# Nanobody design against a tail assembly chaperone

Target, a tail assembly chaperone or one domain of it: MTNILTFDDLMAEVEETYKAIPFQGPTGEVFNLRALVLLPRHERKAILDAVKIVNDGESDADSQEDAIDAVLLAVADNANGFSAVLDALPLAAKAKLIKAWSEATQAPEA

Starting nanobody, numbered sequentially along the chain: QVQLVESGGGLVQAGGSLRLSCAASGINFDFLILAWYRQDPGKQRALVARITSLDRTYYDDSVKGRFTISRDNAKNTVHLQMNSLKPEDTAVYYCNAYFALLGVDYWGQGTQVTVSS

This is the structural model for those sequences.
């Protein structure tokens, strides 16, 4: 009898709890946008300033767009492929995407 | 410094209307989930209405059809239109804003609504 908790079983449980949001790009490829808690600590810390800039009342539109891109690229499961998708999106669409992702993966707990 | 300031509360007779407003400084509402909560003495705050950053609305069953939440991102405000008021609507009402990316709630100081028979 074994009661070993494996790395793979733990990751499967965590990924089921913190489900990514699938987004289908214009070529049909599906990109999974992960919850922030699933990013490795180094990657999560690397985008912390970008996370703060996304809704900073003092930021200009270019800084806001750069911050949105940085967050979305960090959470996507294929950053290189997703970069091309972001290049094709206007700021208004990026704003809708990060809002949808944020509300689905980072929703408030009472 | 983020601040939320409520206004528009007061005393009104049953069947009347009030419009609550909440103005923000130090943060843009654009990416925030906004809500109105009520608090009765000795109880926890209860959700009355919510409007998401994608303009989806949710209402407590007791206020559906009578209350309307709206946001004006250009003025950085959120409103609660309260129609057909009843004495049981009497409470302190709080503006709430939630920034999901940081997991942070912001709260106003509350405004009293009193509905007399």
């Amino acid at each position: 009898m074994t009661n070993i908790l494996t790395f793979d079983d733990l990751m499967a449980e965590v990924e089921e709890t913190y489900k990514a949001i699938p987004f289908q790009g214009p070529t049909g490829e599906v990109f999974n946008l992960r919850a922030l808690v699933l990013l490795p600590r180094h990657e999560r810390k690397a985008i912390l300033d970008a996370v703060k800039i996304v809704n900073d009342g003092e930021s200009d539109a270019d800084s806001q767009e750069d911050a949105i891109d940085a967050v979305l690229l960090a959470v996507a499961d294929n950053a290189n492929g997703f970069s091309a998708v972001l290049d094709a999106l206007p700021l208004a669409a990026k704003a809708k995407l990060i809002k949808a992702w944020s509300e689905a993966t980072q929703a408030p707990e009472a | 410094q983020v601040q939320l300031v409520e206004s528009g509360g007061g005393l009104v007779q049953a069947g009347g209307s009030l419009r609550l407003s909440c103005a923000a400084s130090g943060i843009n509402f654009d990416f925030l989930i906004l809500a109105w909560y009520r608090q009765d003495p000795g109880k926890q705050r209860a959700l009355v209405a919510r409007i998401t950053s994608l303009d989806r609305t949710y209402y407590d069953d007791s206020v559906k059809g009578r209350f309307t939440i709206s946001r004006d991102n250009a003025k950085n405000t959120v409103h609660l239109q309260m129609n057909s008021l009843k004495p049981e609507d009497t409470a302190v009402y709080y503006c709430n804003a939630y920034f999901a990316l940081l997991g942070v709630d912001y709260w106003g100081q509350g405004t009293q609504v009193t509905v007399s028979s």

The structures and effects described here are predictions from a structural model and have not been verified by experiment.

1. Mutating the binder's G to Q at position 103, in CDR3, was predicted to be helpful. The glycine had made no stable contact, whereas the glutamine hydrogen-bonded to the backbone of target Q106, and binder A100 also came to rest against target S102. A polar side chain long enough to reach the target's loop probably accounted for the gain. This mutant became the running best.

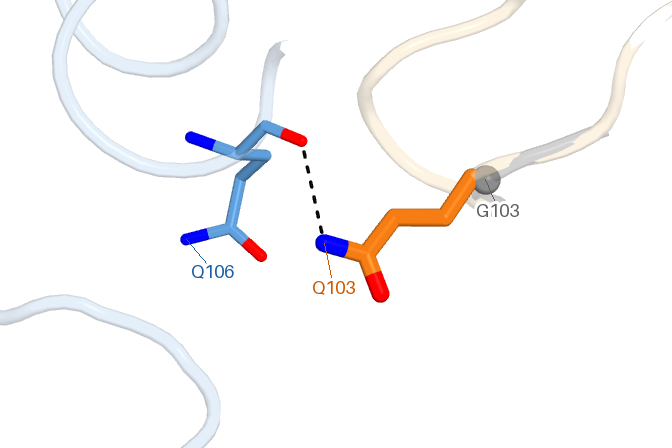
G to Q at binder position 103 near target Q106, with the old side chain in gray, the new one in orange and target residues in blue. Here and below, any dashes link polar atoms that lie close in one sampled model; the text follows the consensus of the predictions, so the two can differ.

2. This mutant combined L to R at position 32, R to N at position 50, L to Y at position 54 and Y to F at position 98. It ranked far worse and was dropped. Binder L54, in CDR2, had lain against target K99 and A100, and Y98, in CDR3, against the target loop at Q106 to P108. The other two positions had only grazed the target. The mutant could not be placed reliably, and no single mutation could be blamed.

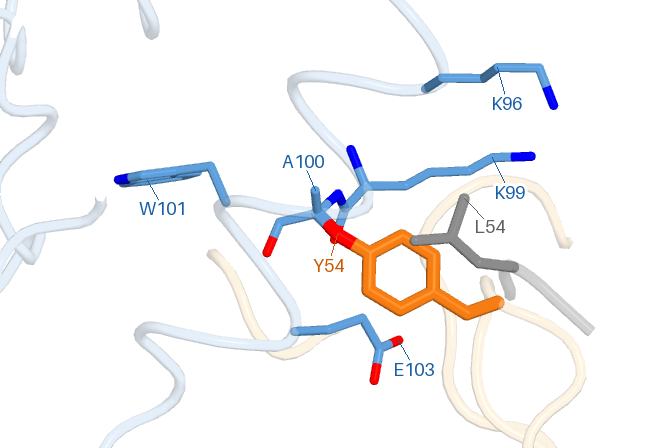
L to Y at binder position 54, with target K96, K99, A100, W101 and E103.

3. With I to M at position 33, in CDR1, and Y to F at position 98, the modelled interface deteriorated. The methionine touched target P108, where the isoleucine had touched E103. Phenylalanine, which lacks tyrosine's hydroxyl, kept P108 but lost target A107 and the hydrogen bond to the Q106 backbone. Binder S53 also lost its hydrogen bonds to target E103, which formed a salt bridge with binder R56 instead. Either mutation could have been responsible, and neither was kept.

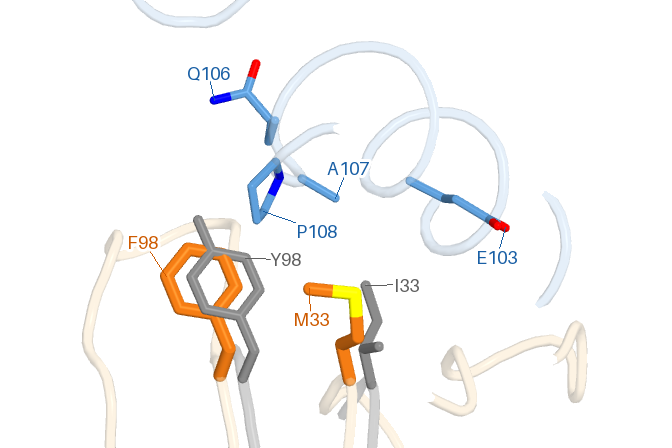
Y to F at binder position 98 and I to M at position 33, with target E103, Q106, A107 and P108.

4. D to Q at position 30, in CDR1, was predicted to be harmless, ranking about level with the running best. The aspartate's salt bridge with target K99 gave way to a hydrogen bond and side-chain packing, while binder N28 gained hydrogen bonds to target N55 and Q64. These contacts apparently made up for the lost charge pair. The running best was unchanged.

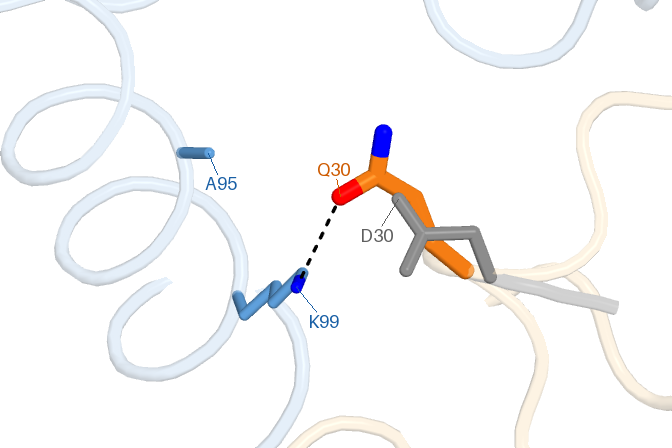
D to Q at binder position 30, with target A95 and K99.

5. The predicted effect of L to E at position 101, in CDR3, was strongly negative. The leucine had nestled among target V51, V54, W101 and S102, a largely hydrophobic patch formed by helical residues. With glutamate, the model found no dependable binding arrangement, plausibly because burying a carboxylate there would strip it of water with little in return. The leucine stayed.

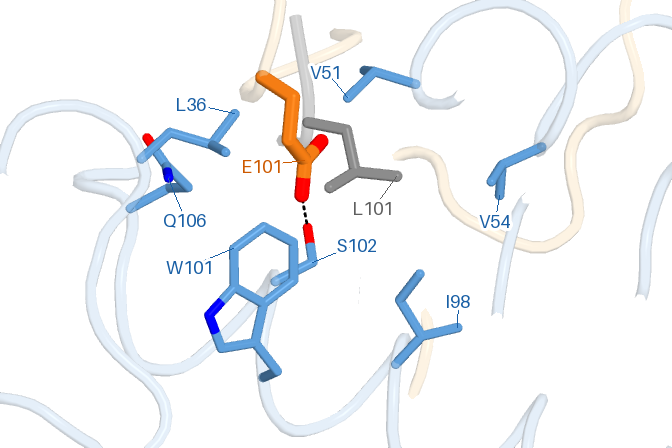
L to E at binder position 101, with target V51, V54, I98, W101 and S102.

6. The mutant with I in place of L at position 54 ranked far worse and was discarded. Isoleucine still touched target K99 and A100, but in CDR3, binder Y98 lost target A107, and binder A100 lost target S102 and A107. The local contacts did not explain so large a drop. Branching closer to the backbone may have altered how the whole nanobody sat.

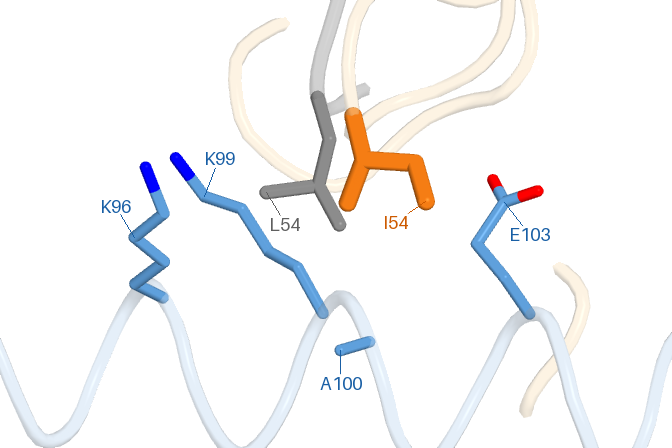
L to I at binder position 54, with target K96, K99, A100 and E103.

7. S to T at position 53, in CDR2, together with A to E at position 100, in CDR3, was expected to reduce affinity sharply. Threonine stayed against target K99 but lacked serine's hydrogen bonds to E103. The glutamate hydrogen-bonded to target S102 and the A107 backbone, yet binder L101 lost target V54, and I33 and Y98 lost packing too. One or both larger side chains may have crowded the interface. Neither was carried forward.

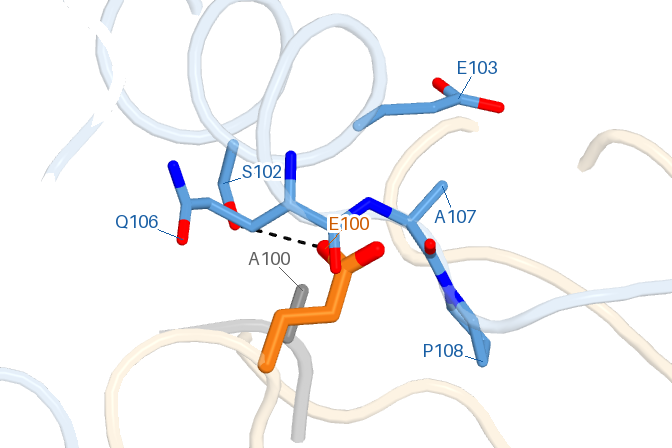
A to E at binder position 100, with target S102, E103, Q106, A107 and P108.

8. Changing F to I at position 31, in CDR1, was predicted to be very harmful. The phenylalanine ring had spanned target V54, N55, A95, I98 and K99, bridging two helical stretches. The isoleucine mutant had no trustworthy modelled position on the target and was rejected. Hydrophobicity alone seemed insufficient here, and the ring's reach and flat shape probably mattered.

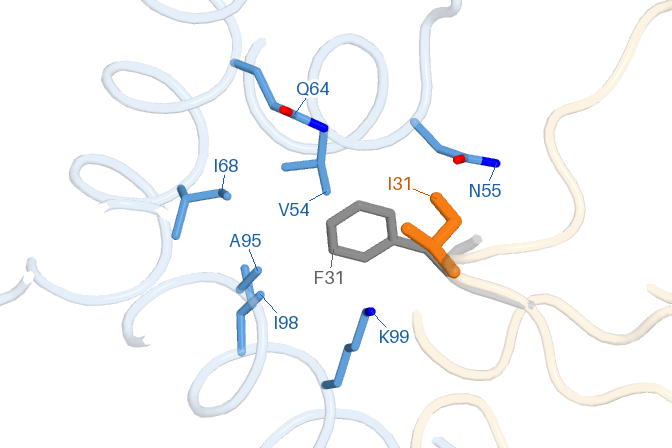
F to I at binder position 31, laid onto the earlier design's pose, with target V54, N55, A95, I98 and K99.

9. L to F at position 54 and F to L at position 99 together ranked far below the running best, which was retained. Binder L54 had contacted target K99 and A100, and F99, in CDR3, had leaned on target N55. The mutant's placement was too uncertain to read new contacts from it. Both positions remained hydrophobic, suggesting a problem of shape at one or both.

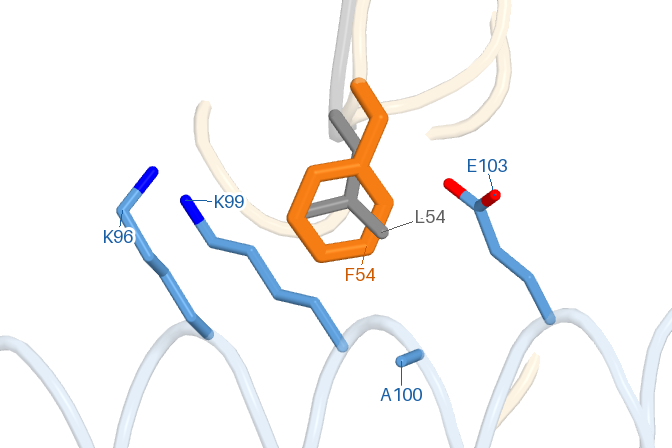
L to F at binder position 54, with target K96, K99, A100 and E103.

10. L to F at position 102, in CDR3, had a strongly negative predicted effect. The leucine had rested against target V51, and with phenylalanine the model no longer settled on a credible complex. There may have been too little room for a rigid ring beside that helix. The mutation was set aside.

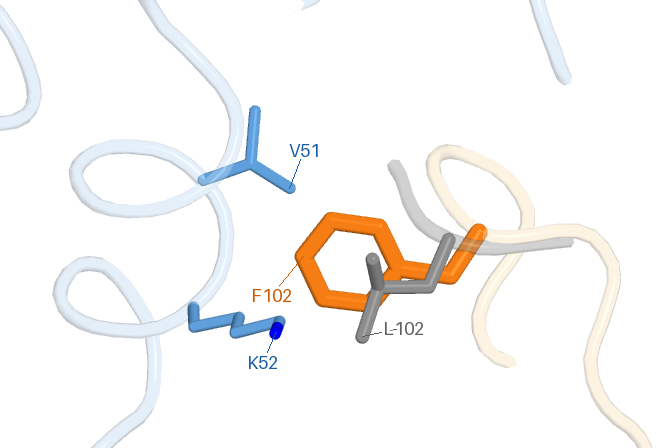
L to F at binder position 102, laid onto the earlier design's pose, with target V51 and K52.

11. The mutant carrying L to W at position 101 ranked far worse and was not kept. Tryptophan preserved the leucine's contacts with target V51, V54, W101 and S102, reached I98, and hydrogen-bonded to S102. Binder T52 and L54 also gained hydrogen bonds to target E103. These added contacts did not explain the outcome, though the bulky ring may have strained a site better fitted to leucine.

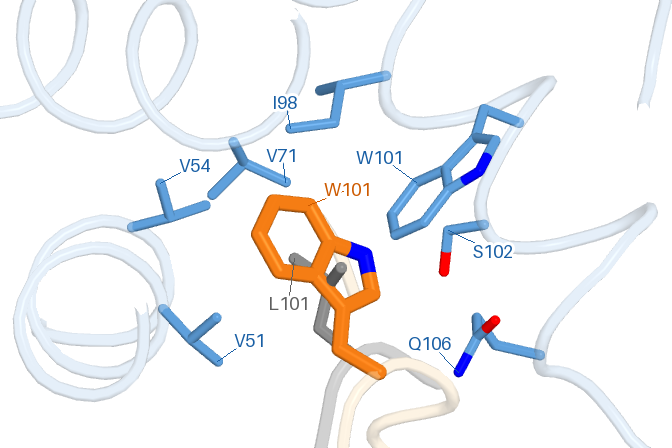
L to W at binder position 101, with target V51, V54, I98, W101 and S102.

12. D to H at position 105, in CDR3, was expected to enhance affinity, and the mutant became the running best. The aspartate had no lasting contact, and the histidine only brushed target P108. Binder N28 gained a backbone hydrogen bond and packing with target N55, and I33 reached P108, although binder Q103 lost its bond to target Q106. The benefit may have been indirect, or may have come from removing a negative charge near the target's acidic C-terminal end.

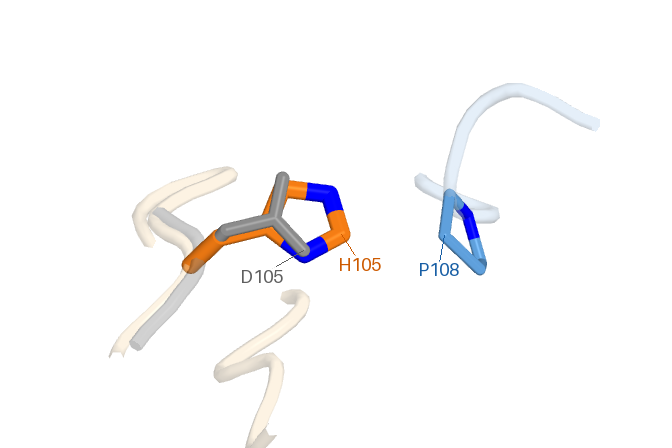
D to H at binder position 105, with target P108.

13. The next mutant carried D to Q at position 30, L to H at position 32, R to S at position 56 and Y to E at position 58. The modelled interface improved, and all four passed into the running best. Binder D30 had by now been only loosely touching target K99, whereas glutamine packed and hydrogen-bonded there. In CDR1, H32 hydrogen-bonded to target N55, where leucine had made no regular contact, and binder Y106 also bonded to N55. Positions 56 and 58, in CDR2, had no persistent contact before or after. The new bonds offered a plausible explanation, but credit could not be assigned, and Q30 alone had been neutral in an earlier design.

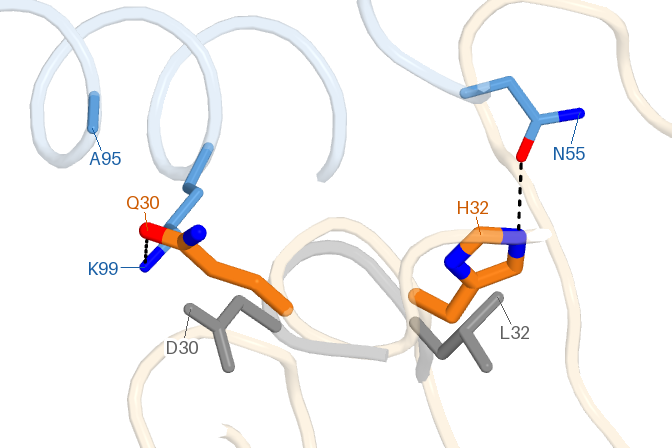
D to Q at binder position 30 and L to H at position 32, with target N55, A95 and K99.

14. L to Q at position 54 was predicted to be very harmful. Leucine had been lying across target K96, K99 and A100. Glutamine kept A100 and hydrogen-bonded to target E103, but lost both lysines. Taken with the isoleucine result, this suggested that the site needed leucine's particular shape as well as a nonpolar surface to meet the lysines' hydrocarbon stems. Leucine was retained.

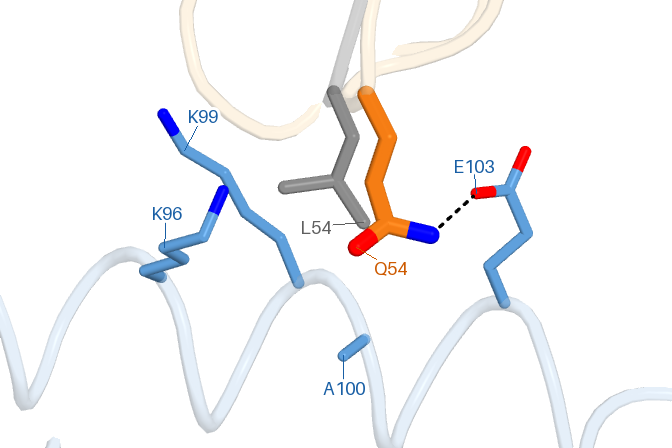
L to Q at binder position 54, with target K96, K99, A100 and E103.

15. A mutant with I to K at position 27, T to R at position 52, F to T at position 99 and Y to N at position 106 ranked far worse and was abandoned. Binder I27, F99 and Y106 had all contacted target N55, with F99 also covering V51 and V54, while T52 had just skimmed target E103. No reliable complex emerged. Disturbing so much around N55 may have been the cause, but the mutations' effects could not be separated.

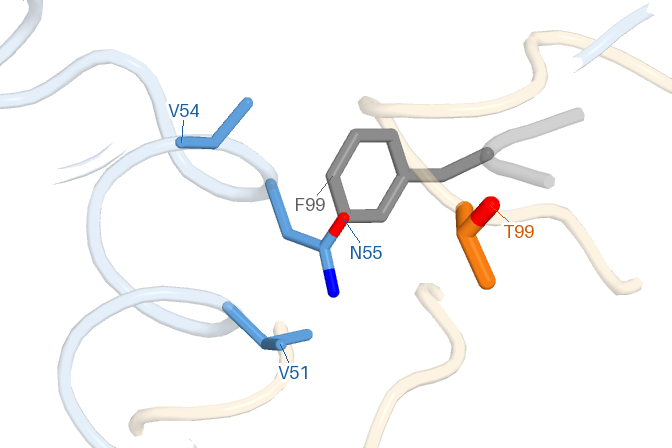
F to T at binder position 99, with target V51, V54 and N55.

16. The predicted effect of L to M at position 34 with L to A at position 102 was positive, giving a new running best. Position 34, in CDR1, made no sustained contact in either form. Alanine at 102 only lightly touched target V51 and Q106, where leucine had sat against V51, and binder N28 gained hydrogen bonds to target V54 and N55. Less bulk at 102 may have let the nanobody settle closer, consistent with the phenylalanine result, although the methionine could also have contributed.

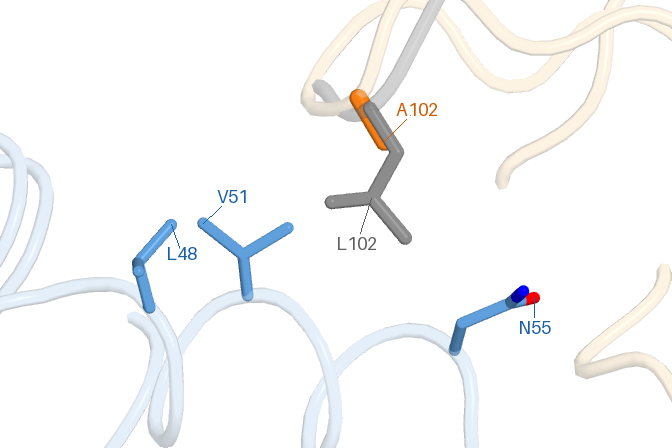
L to A at binder position 102, with target L48, V51 and N55.

17. With F to S at position 99, the mutant ranked worse and was not adopted. The ring had covered target V51, V54 and N55, whereas serine offered only a hydrogen bond to N55. Binder L101 also lost target S102, despite small packing gains by its neighbours. The polar contact probably could not replace the ring's cover over the valines.

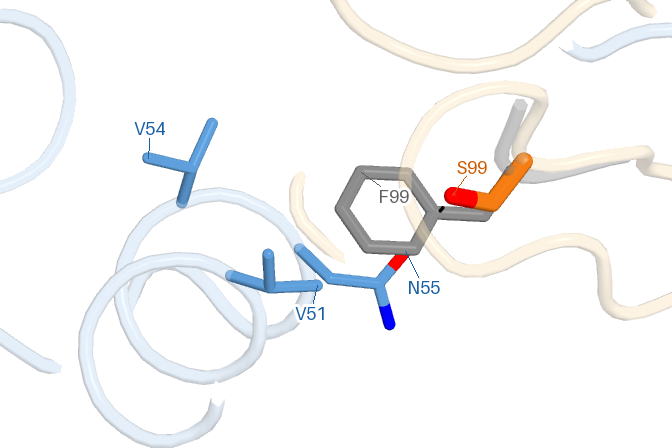
F to S at binder position 99, with target V51, V54 and N55.

The best design overall was mutant 16, which ranked far better than the start and had a confidently predicted interface. It carried Q30, H32, M34, S56, E58, A102, Q103 and H105.

Final sequence: QVQLVESGGGLVQAGGSLRLSCAASGINFQFHIMAWYRQDPGKQRALVARITSLDSTEYDDSVKGRFTISRDNAKNTVHLQMNSLKPEDTAVYYCNAYFALAQVHYWGQGTQVTVSS

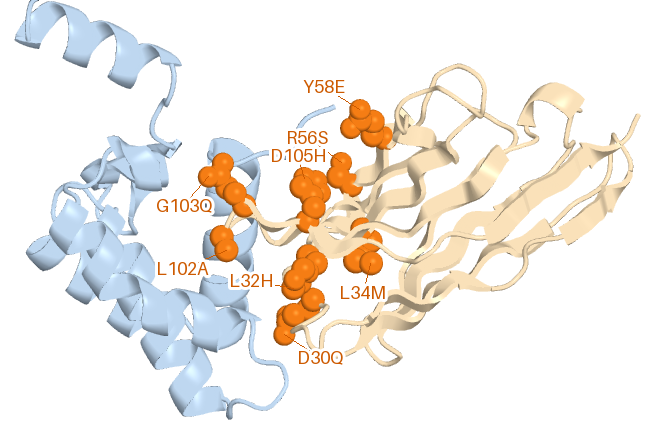
The whole final complex, with the target in pale blue, the binder in pale orange and side chains that differ from the start as orange spheres.

On this target, the predictions favored closely fitted hydrophobic side chains against the helices. These were an aromatic ring at binder position 31 against target V54, A95, I98 and K99, another at 99 over V51, V54 and N55, leucine at 101 among V51, V54, I98, W101 and S102, and leucine at 54 across K96, K99 and A100.

Around that core, they favored hydrogen-bonding groups: binder N28, H32 and Y106 at target N55, Q30 at K99, S53 at E103, and Y98 at the Q106 backbone, with its ring against A107 and P108. Glutamine at binder position 103 and histidine at 105 each helped near that same target loop. Small residues at binder positions 53, 100 and 102 also seemed suitable, though the evidence came mostly from combined mutations.

The predictions argued against charge or extra bulk at binder position 101, a ring at 102, loss of the ring at 31 or 99, and even a conservative replacement of L54. Extra hydrogen bonds did not rescue mutants that altered the hydrophobic core.